# Editing a minibinder against an HTH asnC-type domain-containing protein

A phenylalanine on a β-strand, with other aromatic rings and a glycine-rich loop nearby, marks the site on this target, an HTH asnC-type domain-containing protein. The binder is a helical minibinder of 78 residues. All structures and binding changes here are computed, not measured in a laboratory.

Target sequence: MDDTDRAILRELQIDGRIPYADLGPKVGLSPSAARLRLQRLIDAKVVQVVGVTDPMTMGRQAMALLGVRIDGDPRAVADELSRHDEVVYTVLTAGGFDLFAEVVCSQPRDLLDFINDVVRPVEGVASVENFPYFGIHTHRFLWHVD

Starting binder sequence: SKALEEAHAKELEELNAEYLSEADQADARDILSRAKEMSFPEFMGEAQGLLERAGAEDITFISKFMLLMAAMHNIYNS

Predicted structure:
Amino acid sequence: MDDTDRAILRELQIDGRIPYADLGPKVGLSPSAARLRLQRLIDAKVVQVVGVTDPMTMGRQAMALLGVRIDGDPRAVADELSRHDEVVYTVLTAGGFDLFAEVVCSQPRDLLDFINDVVRPVEGVASVENFPYFGIHTHRFLWHVD
Amino acid sequence: SKALEEAHAKELEELNAEYLSEADQADARDILSRAKEMSFPEFMGEAQGLLERAGAEDITFISKFMLLMAAMHNIYNS
Repeated sequence: MDDTDRAILRELQIDGRIPYADLGPKVGLSPSAARLRLQRLIDAKVVQVVGVTDPMTMGRQAMALLGVRIDGDPRAVADELSRHDEVVYTVLTAGGFDLFAEVVCSQPRDLLDFINDVVRPVEGVASVENFPYFGIHTHRFLWHVD
Repeated sequence: SKALEEAHAKELEELNAEYLSEADQADARDILSRAKEMSFPEFMGEAQGLLERAGAEDITFISKFMLLMAAMHNIYNS
């Protein structure tokens, strides 16, 4: 355990609900780096998350599965979407949708803006349907850095 | 397409074999076998319930599992 890990633990003792965006700068890390370090501490049992809410999730992040219909090359759309850090994974499919994408944004309004300003304008995207992730009781499983 | 279905089904089986017990793998196959009988929200709820019962904690696994399950439902109901 290094000095950065100790700094993270200190900040959690002060504010167990500190968002990653605030935690990172306080310990000299980006928000994503702080998230990765905290996850390792949790996995190593150095920090026990008590209760249902991870202090870094739900109040500050929005997650959704996007169903995308595509007129054109689905691979090209998938490649373009994957250039954005908000897009965690994509899966090509067939049926009512041509592609599913998992998207994570900092706040709920950022998700709507991302869909409308980034995803819908992509060449070949015919429509986008938003499926918000299910249930607060699973937010621990849905919280991820990548 | 048939090729896409087979590719996703194989990827899902390999993923589940790495992260799930044999019992939970059987549960996943049961959920998939009922995909045509469930709406998308119902099916995804079943998939989340499986992850909760399995005690899944690996975020990468959870994300891939949910996307592949979504893709399979979409394919089966096309």

Each mutant is made from the running best, initially the starting design, and compared with it.

## F40->Q

Binder F40 lies in helix 3, and its contacts are unknown because the starting design cannot be placed reliably on the target. Does F40->Q bring about stronger predicted binding than that of the running best?

Prediction: No, modelled binding weakens, and the edit is dropped. Glutamine gives up a hydrophobic ring, but the mutant has no dependable pose to show why that matters.

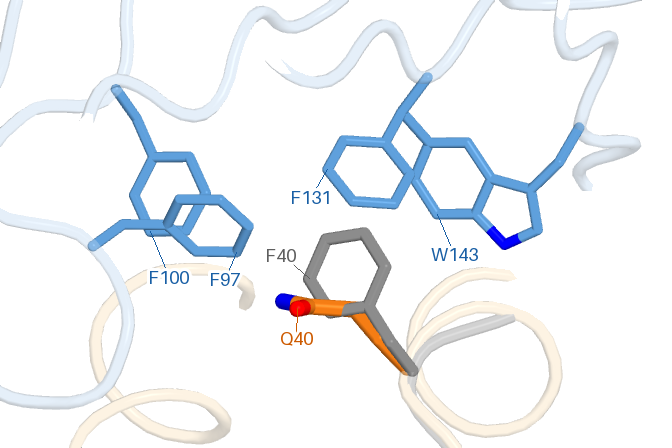
F40->Q near target F97, F100 and F131, with the old binder overlaid on the new pose, the old side chain gray, the new one orange and target residues blue. These views use one predicted model apiece and draw its polar contacts as dashes; the text goes by what most predictions agree on, which may be fewer bonds.

## N74->E

Binder N74, in helix 4, also has no known partners. Assume N74->E is introduced. Is binding predicted to drop?

Prediction: Yes, it is predicted to drop, so asparagine stays. The placement remains uncertain, leaving the cause open.

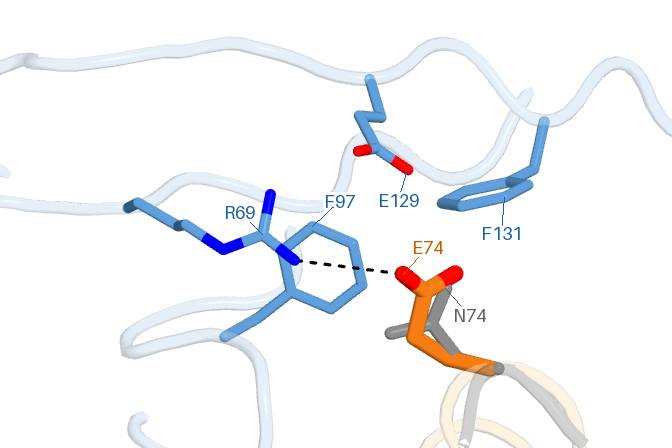
N74->E near target R69, F97 and E129, with the old binder overlaid on the new pose.

## N74->D

Aspartate keeps the size of binder N74 while adding a negative charge. How is the computed thermodynamic favourability of binding affected by N74->D?

Prediction: It goes down, and the edit is discarded. Both acids fare worse, which suggests that negative charge is unwelcome here, though no trustworthy pose supports this.

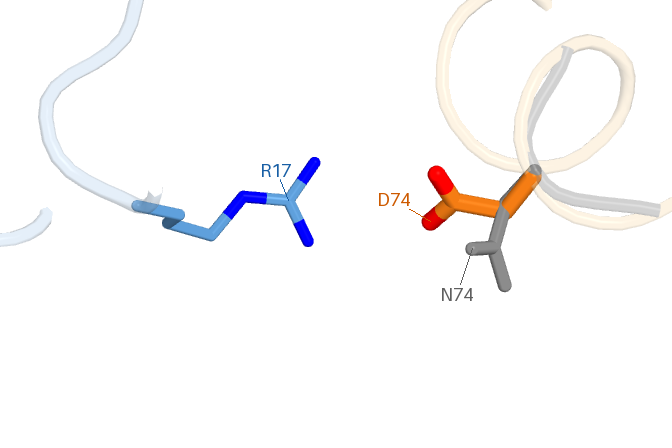
N74->D near target R17, with the old binder overlaid on the new pose.

## F40->V

Valine is hydrophobic like binder F40, whose partners are still unknown, but smaller. What is F40->V likely to do to modelled binding?

Prediction: Likely diminish it, so the starting design stands. Again no clear pose emerges. Since polar and nonpolar replacements both lose, the ring's bulk or shape may matter.

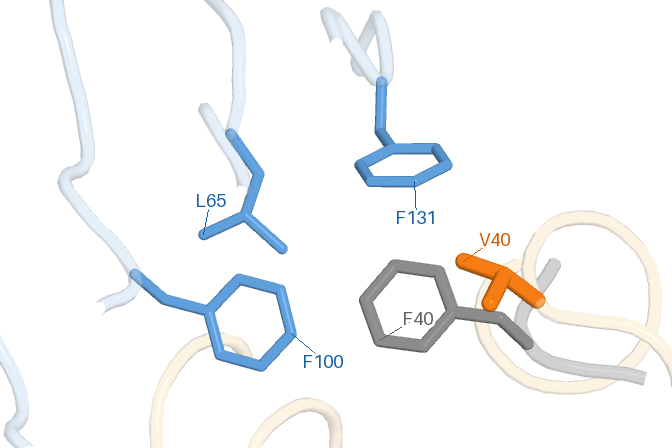
F40->V beside target L65, F100 and F131.

## E57->D and I75->V

These edits shorten binder E57, in a loop, and I75, in helix 4, neither with established contacts. Do they bring about stronger predicted binding than that of the running best?

Prediction: No; computed binding roughly matches it, and neither is kept. The pose is still unresolved, and the two effects cannot be separated.

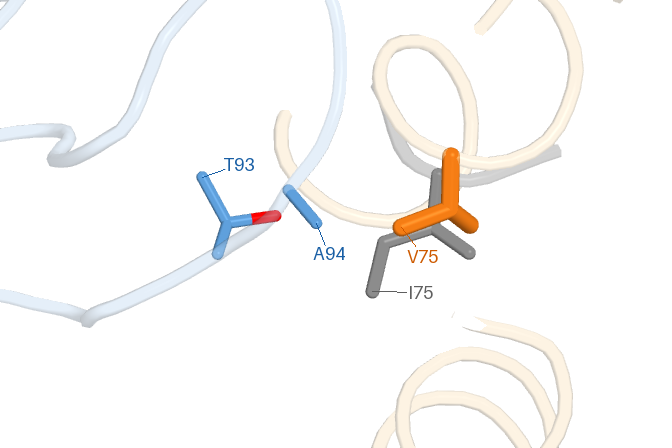
I75->V beside target T93 and A94.

## E57->L

Assume E57->L is introduced, exchanging that same acidic loop residue for a hydrophobic one. Is binding predicted to drop?

Prediction: No, it is predicted to rise, and this mutant becomes the running best. The binder now takes a definite position, with L57 grazing target Q13 and L142. Such light contact explains little; removing the charge or altering the loop's shape may contribute.

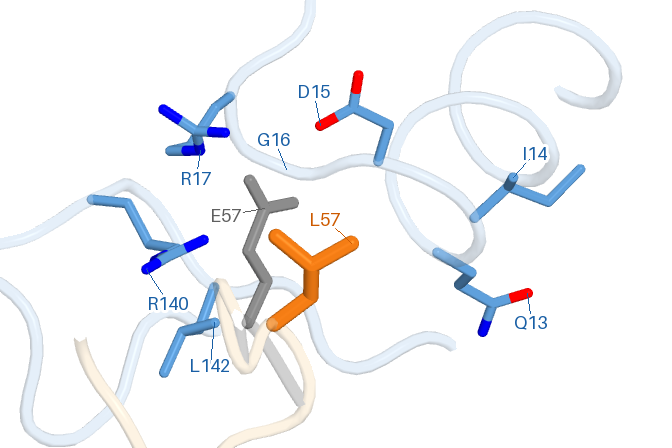
E57->L near target Q13, R17 and L142, with the old binder overlaid on the new pose.

## H8->N

Binder H8, in helix 1, hydrogen-bonds to the backbone of target L92. How is the computed thermodynamic favourability of binding affected by H8->N?

Prediction: It goes up, and the edit is carried forward. N8 keeps that bond and adds one to target T93, so the compact amide may fit these polar groups better. The pose shifts, bringing binder L67 against target E102 and binder L68 against target V91. Binder N74 and I75 lose hydrogen bonds to target T93 and A94, respectively.

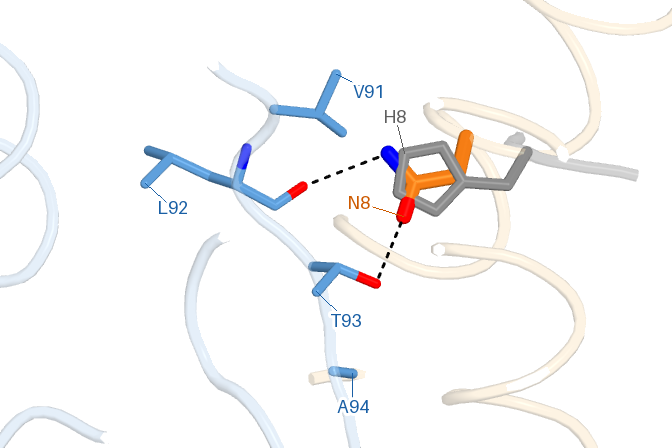
H8->N beside target L92 and T93.

## S63->Y

Binder S63, in helix 4, hydrogen-bonds to target E102. What is S63->Y likely to do to modelled binding?

Prediction: Likely almost nothing, so serine stays. The ring rests against target M63, V88, Y89, E102 and I136, but the hydrogen bond goes. As the binder moves, its L67 leaves target L65 and its L68 leaves target V91. Gains and losses plausibly cancel.

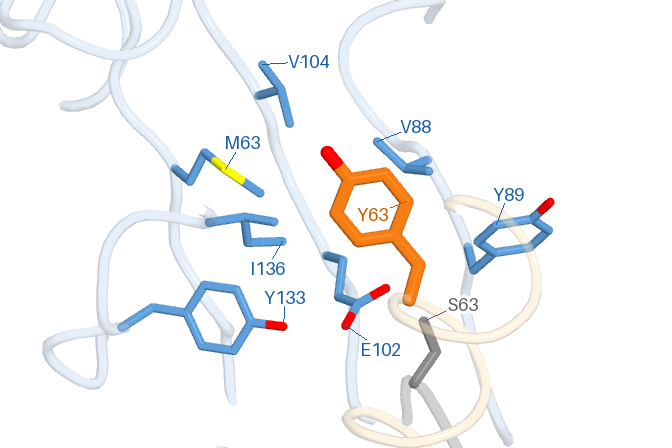
S63->Y among target M63, V88, Y89, E102 and I136.

## L4->F

Binder L4, in helix 1, sits against target L92 and T93. Does L4->F bring about stronger predicted binding than that of the running best?

Prediction: No, modelled binding weakens, and leucine is retained. F4 also reaches target A94, but the pose shifts: binder A71 loses its backbone hydrogen bond to target T93, and binder I75 parts from target A94. The larger ring may push helix 4 off this loop.

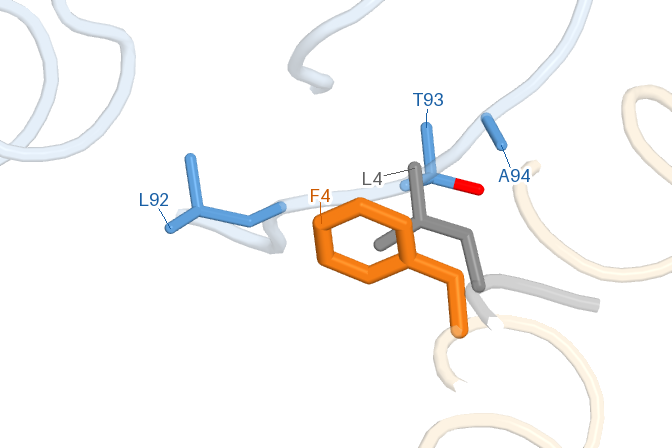
L4->F beside target L92, T93 and A94.

## A70->R

Binder A70, in helix 4, presses against target F100. Assume A70->R is introduced. Is binding predicted to drop?

Prediction: Yes, it is predicted to drop sharply, and the edit is rejected. The binder no longer has a reliable placement. A long, charged side chain probably cannot fit where a methyl group meets the ring.

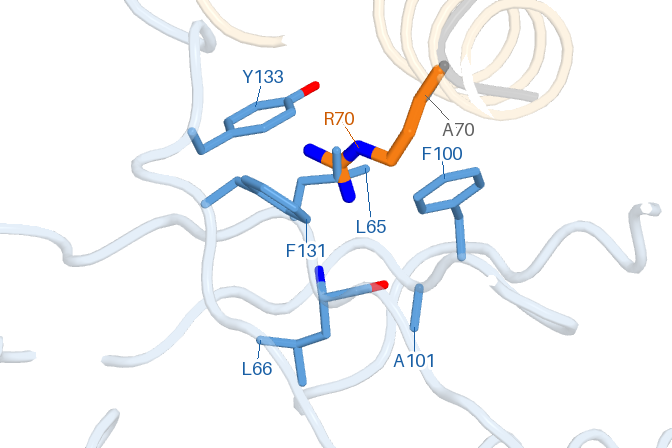
A70->R near target L65, F100 and F131, with the mutant overlaid on the earlier pose.

## N74->T

In the running best, binder N74 hydrogen-bonds to the backbone of target A94, G96 and F97 and contacts target G95, F97 and F100. How is the computed thermodynamic favourability of binding affected by N74->T?

Prediction: It goes down steeply, so asparagine remains. T74 touches target G95 and F100 but makes none of those bonds. Binder N8 also loses its bond to target T93, and binder S78 its contact with target G95. Branched threonine may be unable to aim its hydroxyl at the loop's backbone.

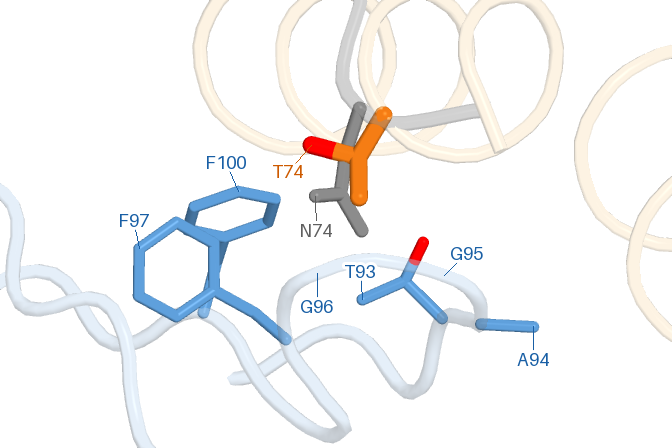
N74->T beside target A94, G95, G96, F97 and F100.

## L67->P and N74->S

Binder L67, in helix 4, lies across target L65, Y89, T90, V91, F100, A101 and E102, while binder N74 bonds to the target loop as just described. What are L67->P and N74->S together likely to do to modelled binding?

Prediction: Likely enhance it, and both join the running best. P67 touches target L65, Y89 and E102, while S74 keeps the bond to target A94 and the contact with F100. In the shifted pose, binder Q48, L68 and A71 meet target Y133, Y89 and V91, respectively. Binder N8 and S63 lose their bonds to target T93 and E102, and binder F40 leaves target L65.

Proline usually strains a helix, but here smaller side chains may let helix 4 settle differently on the strands. Neither edit can be credited alone.

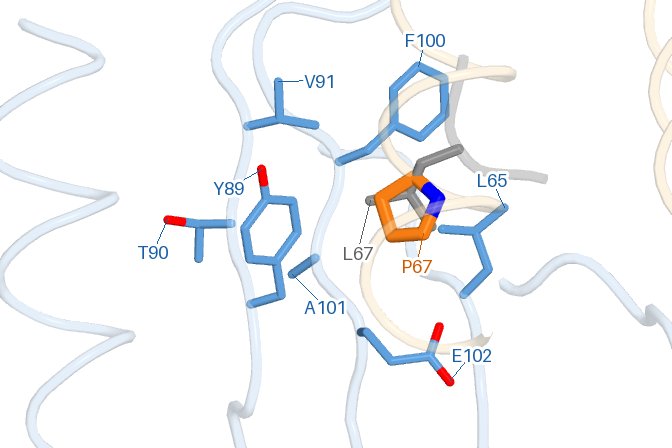
L67->P among target L65, Y89, V91, F100 and E102.

## P41->E

Binder P41, in helix 3, makes no lasting contact with the target. Does P41->E bring about stronger predicted binding than that of the running best?

Prediction: Yes, stronger binding is computed, and the edit is kept. E41 has no consistent partner either, so contacts do not explain the gain. Glutamate may suit the binder's own helix.

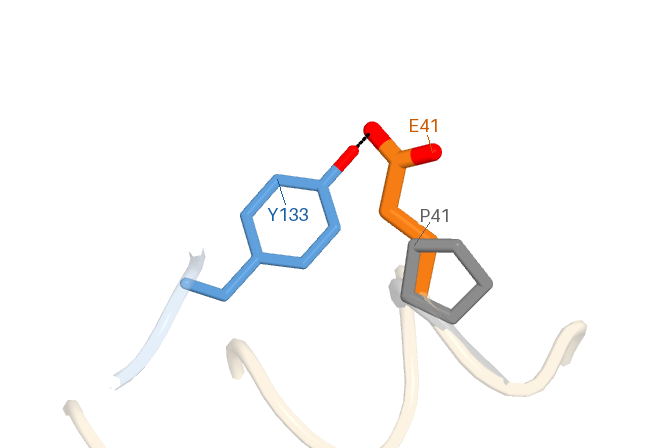
P41->E with target Y133, the old binder overlaid on the new pose.

## L57->R

Binder L57 now shares a backbone-to-backbone hydrogen bond with target Q48. Assume L57->R is introduced. Is binding predicted to drop?

Prediction: Yes, it is predicted to drop, so leucine stays. R57 loses the bond and only brushes target L142. Leucine outperforms both glutamate and arginine, perhaps because an uncharged side chain helps position the loop's backbone.

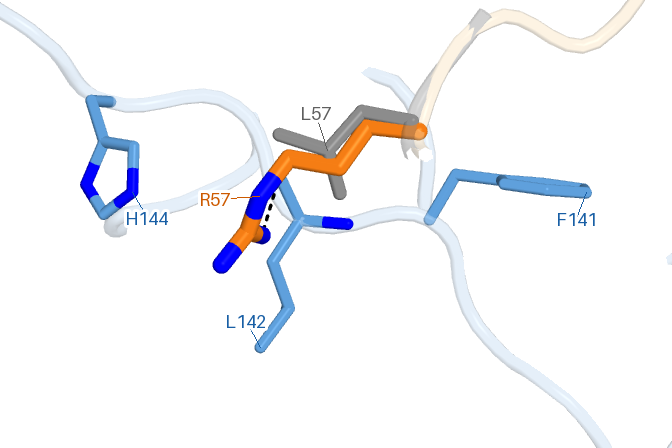
L57->R near target F141, L142 and H144, with the old binder overlaid on the new pose.

## I62->P and S78->V

Binder I62, in helix 4, lightly touches target M63, and the binder's terminal S78 skims target A94 and G95. How is the computed thermodynamic favourability of binding affected by I62->P with S78->V?

Prediction: It goes far down, and both are dropped. V78 skims the same residues, while P62 has no stable partner. The pose shifts: binder Q48 gains target F134, but binder I59 and I75 lose target M63 and T93, respectively. A second proline may distort helix 4, although neither edit is tested alone.

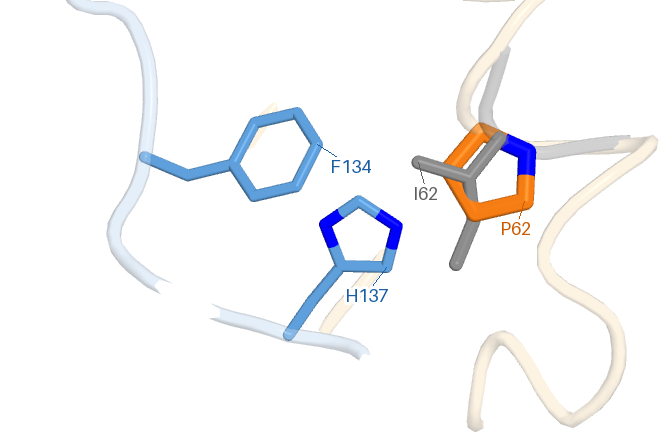
I62->P near target F134 and H137, with the old binder overlaid on the new pose.

## D58->F

Binder D58 is a loop residue with no persistent target contact. What is D58->F likely to do to modelled binding?

Prediction: Likely very little, and the running best is unchanged. F58 nestles against target M1, L9 and V46, and binder L57 gains target F141. These contacts lie outside the main site and may only offset the cost of holding the loop there.

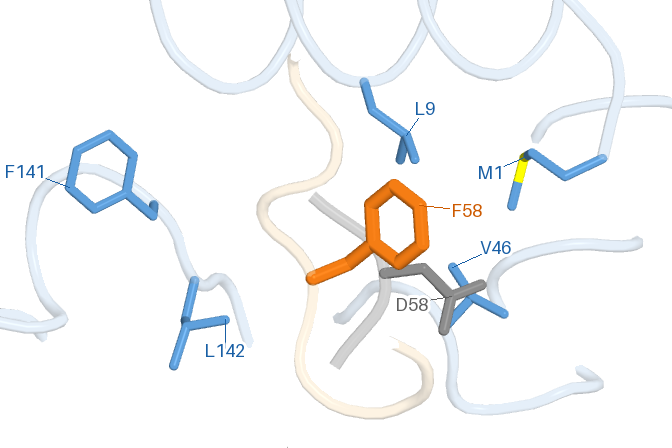
D58->F near target M1, L9, V46 and F141, with the old binder overlaid on the new pose.

## A70->V

Binder A70 still rests on target F100. Does A70->V bring about stronger predicted binding than that of the running best?

Prediction: No, modelled binding weakens greatly, and alanine stays. The pose becomes unreliable, as with arginine. Since valine is uncharged, excess bulk is the likelier shared cause.

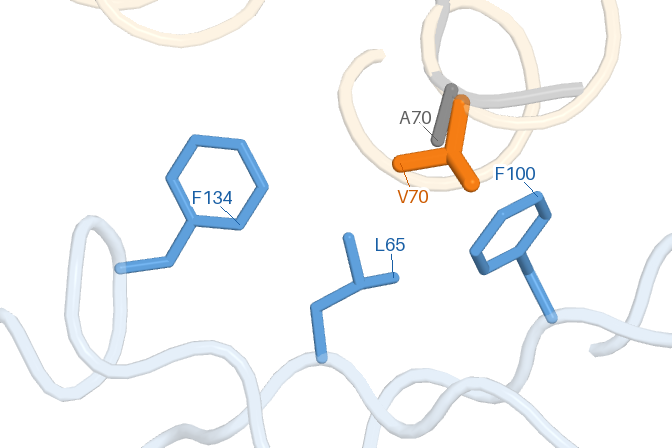
A70->V near target L65, F100 and F134, with the mutant overlaid on the earlier pose.

## H8->N, P41->E, E57->L, L67->P and N74->S together

The overall best design carries these five edits. It has a confidently modelled interface and is predicted to bind far better than the start.

Final binder sequence: SKALEEANAKELEELNAEYLSEADQADARDILSRAKEMSFEEFMGEAQGLLERAGALDITFISKFMPLMAAMHSIYNS

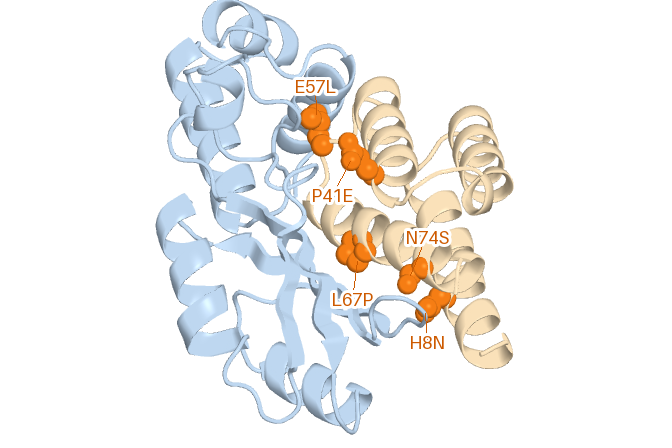
The final complex, with the target pale blue, the binder pale orange and side chains that differ from the start as orange spheres.

## What this target wants from a binder

The predictions favour a helix laid across the target's strands. Binder I59 contacts target Q48 and M63, binder S63 meets target E102, and binder K64, P67 and L68 gather around target Y89. Binder A70 faces target F100, where only alanine succeeds among the residues tried. Binder F40 covers target F100 and F131, and its ring is preferred to glutamine or valine.

They also favour compact polar groups along target L92 to A94. Binder N8 and S74 bond to this backbone, and the backbone of binder A71 bonds to target T93, with aliphatic binder L4 and I75 alongside. P67 and S74 are supported only as a pair. Elsewhere, binder E11 bonds to target Y89, leucine is preferred at binder position 57, and glutamate at 41 helps without a steady contact.

The predictions argue against extra bulk at binder positions 4 and 70, acids or threonine at 74, charge at 57, and I62->P combined with S78->V. Aromatic rings at 58 or 63 add contacts but bring no predicted gain.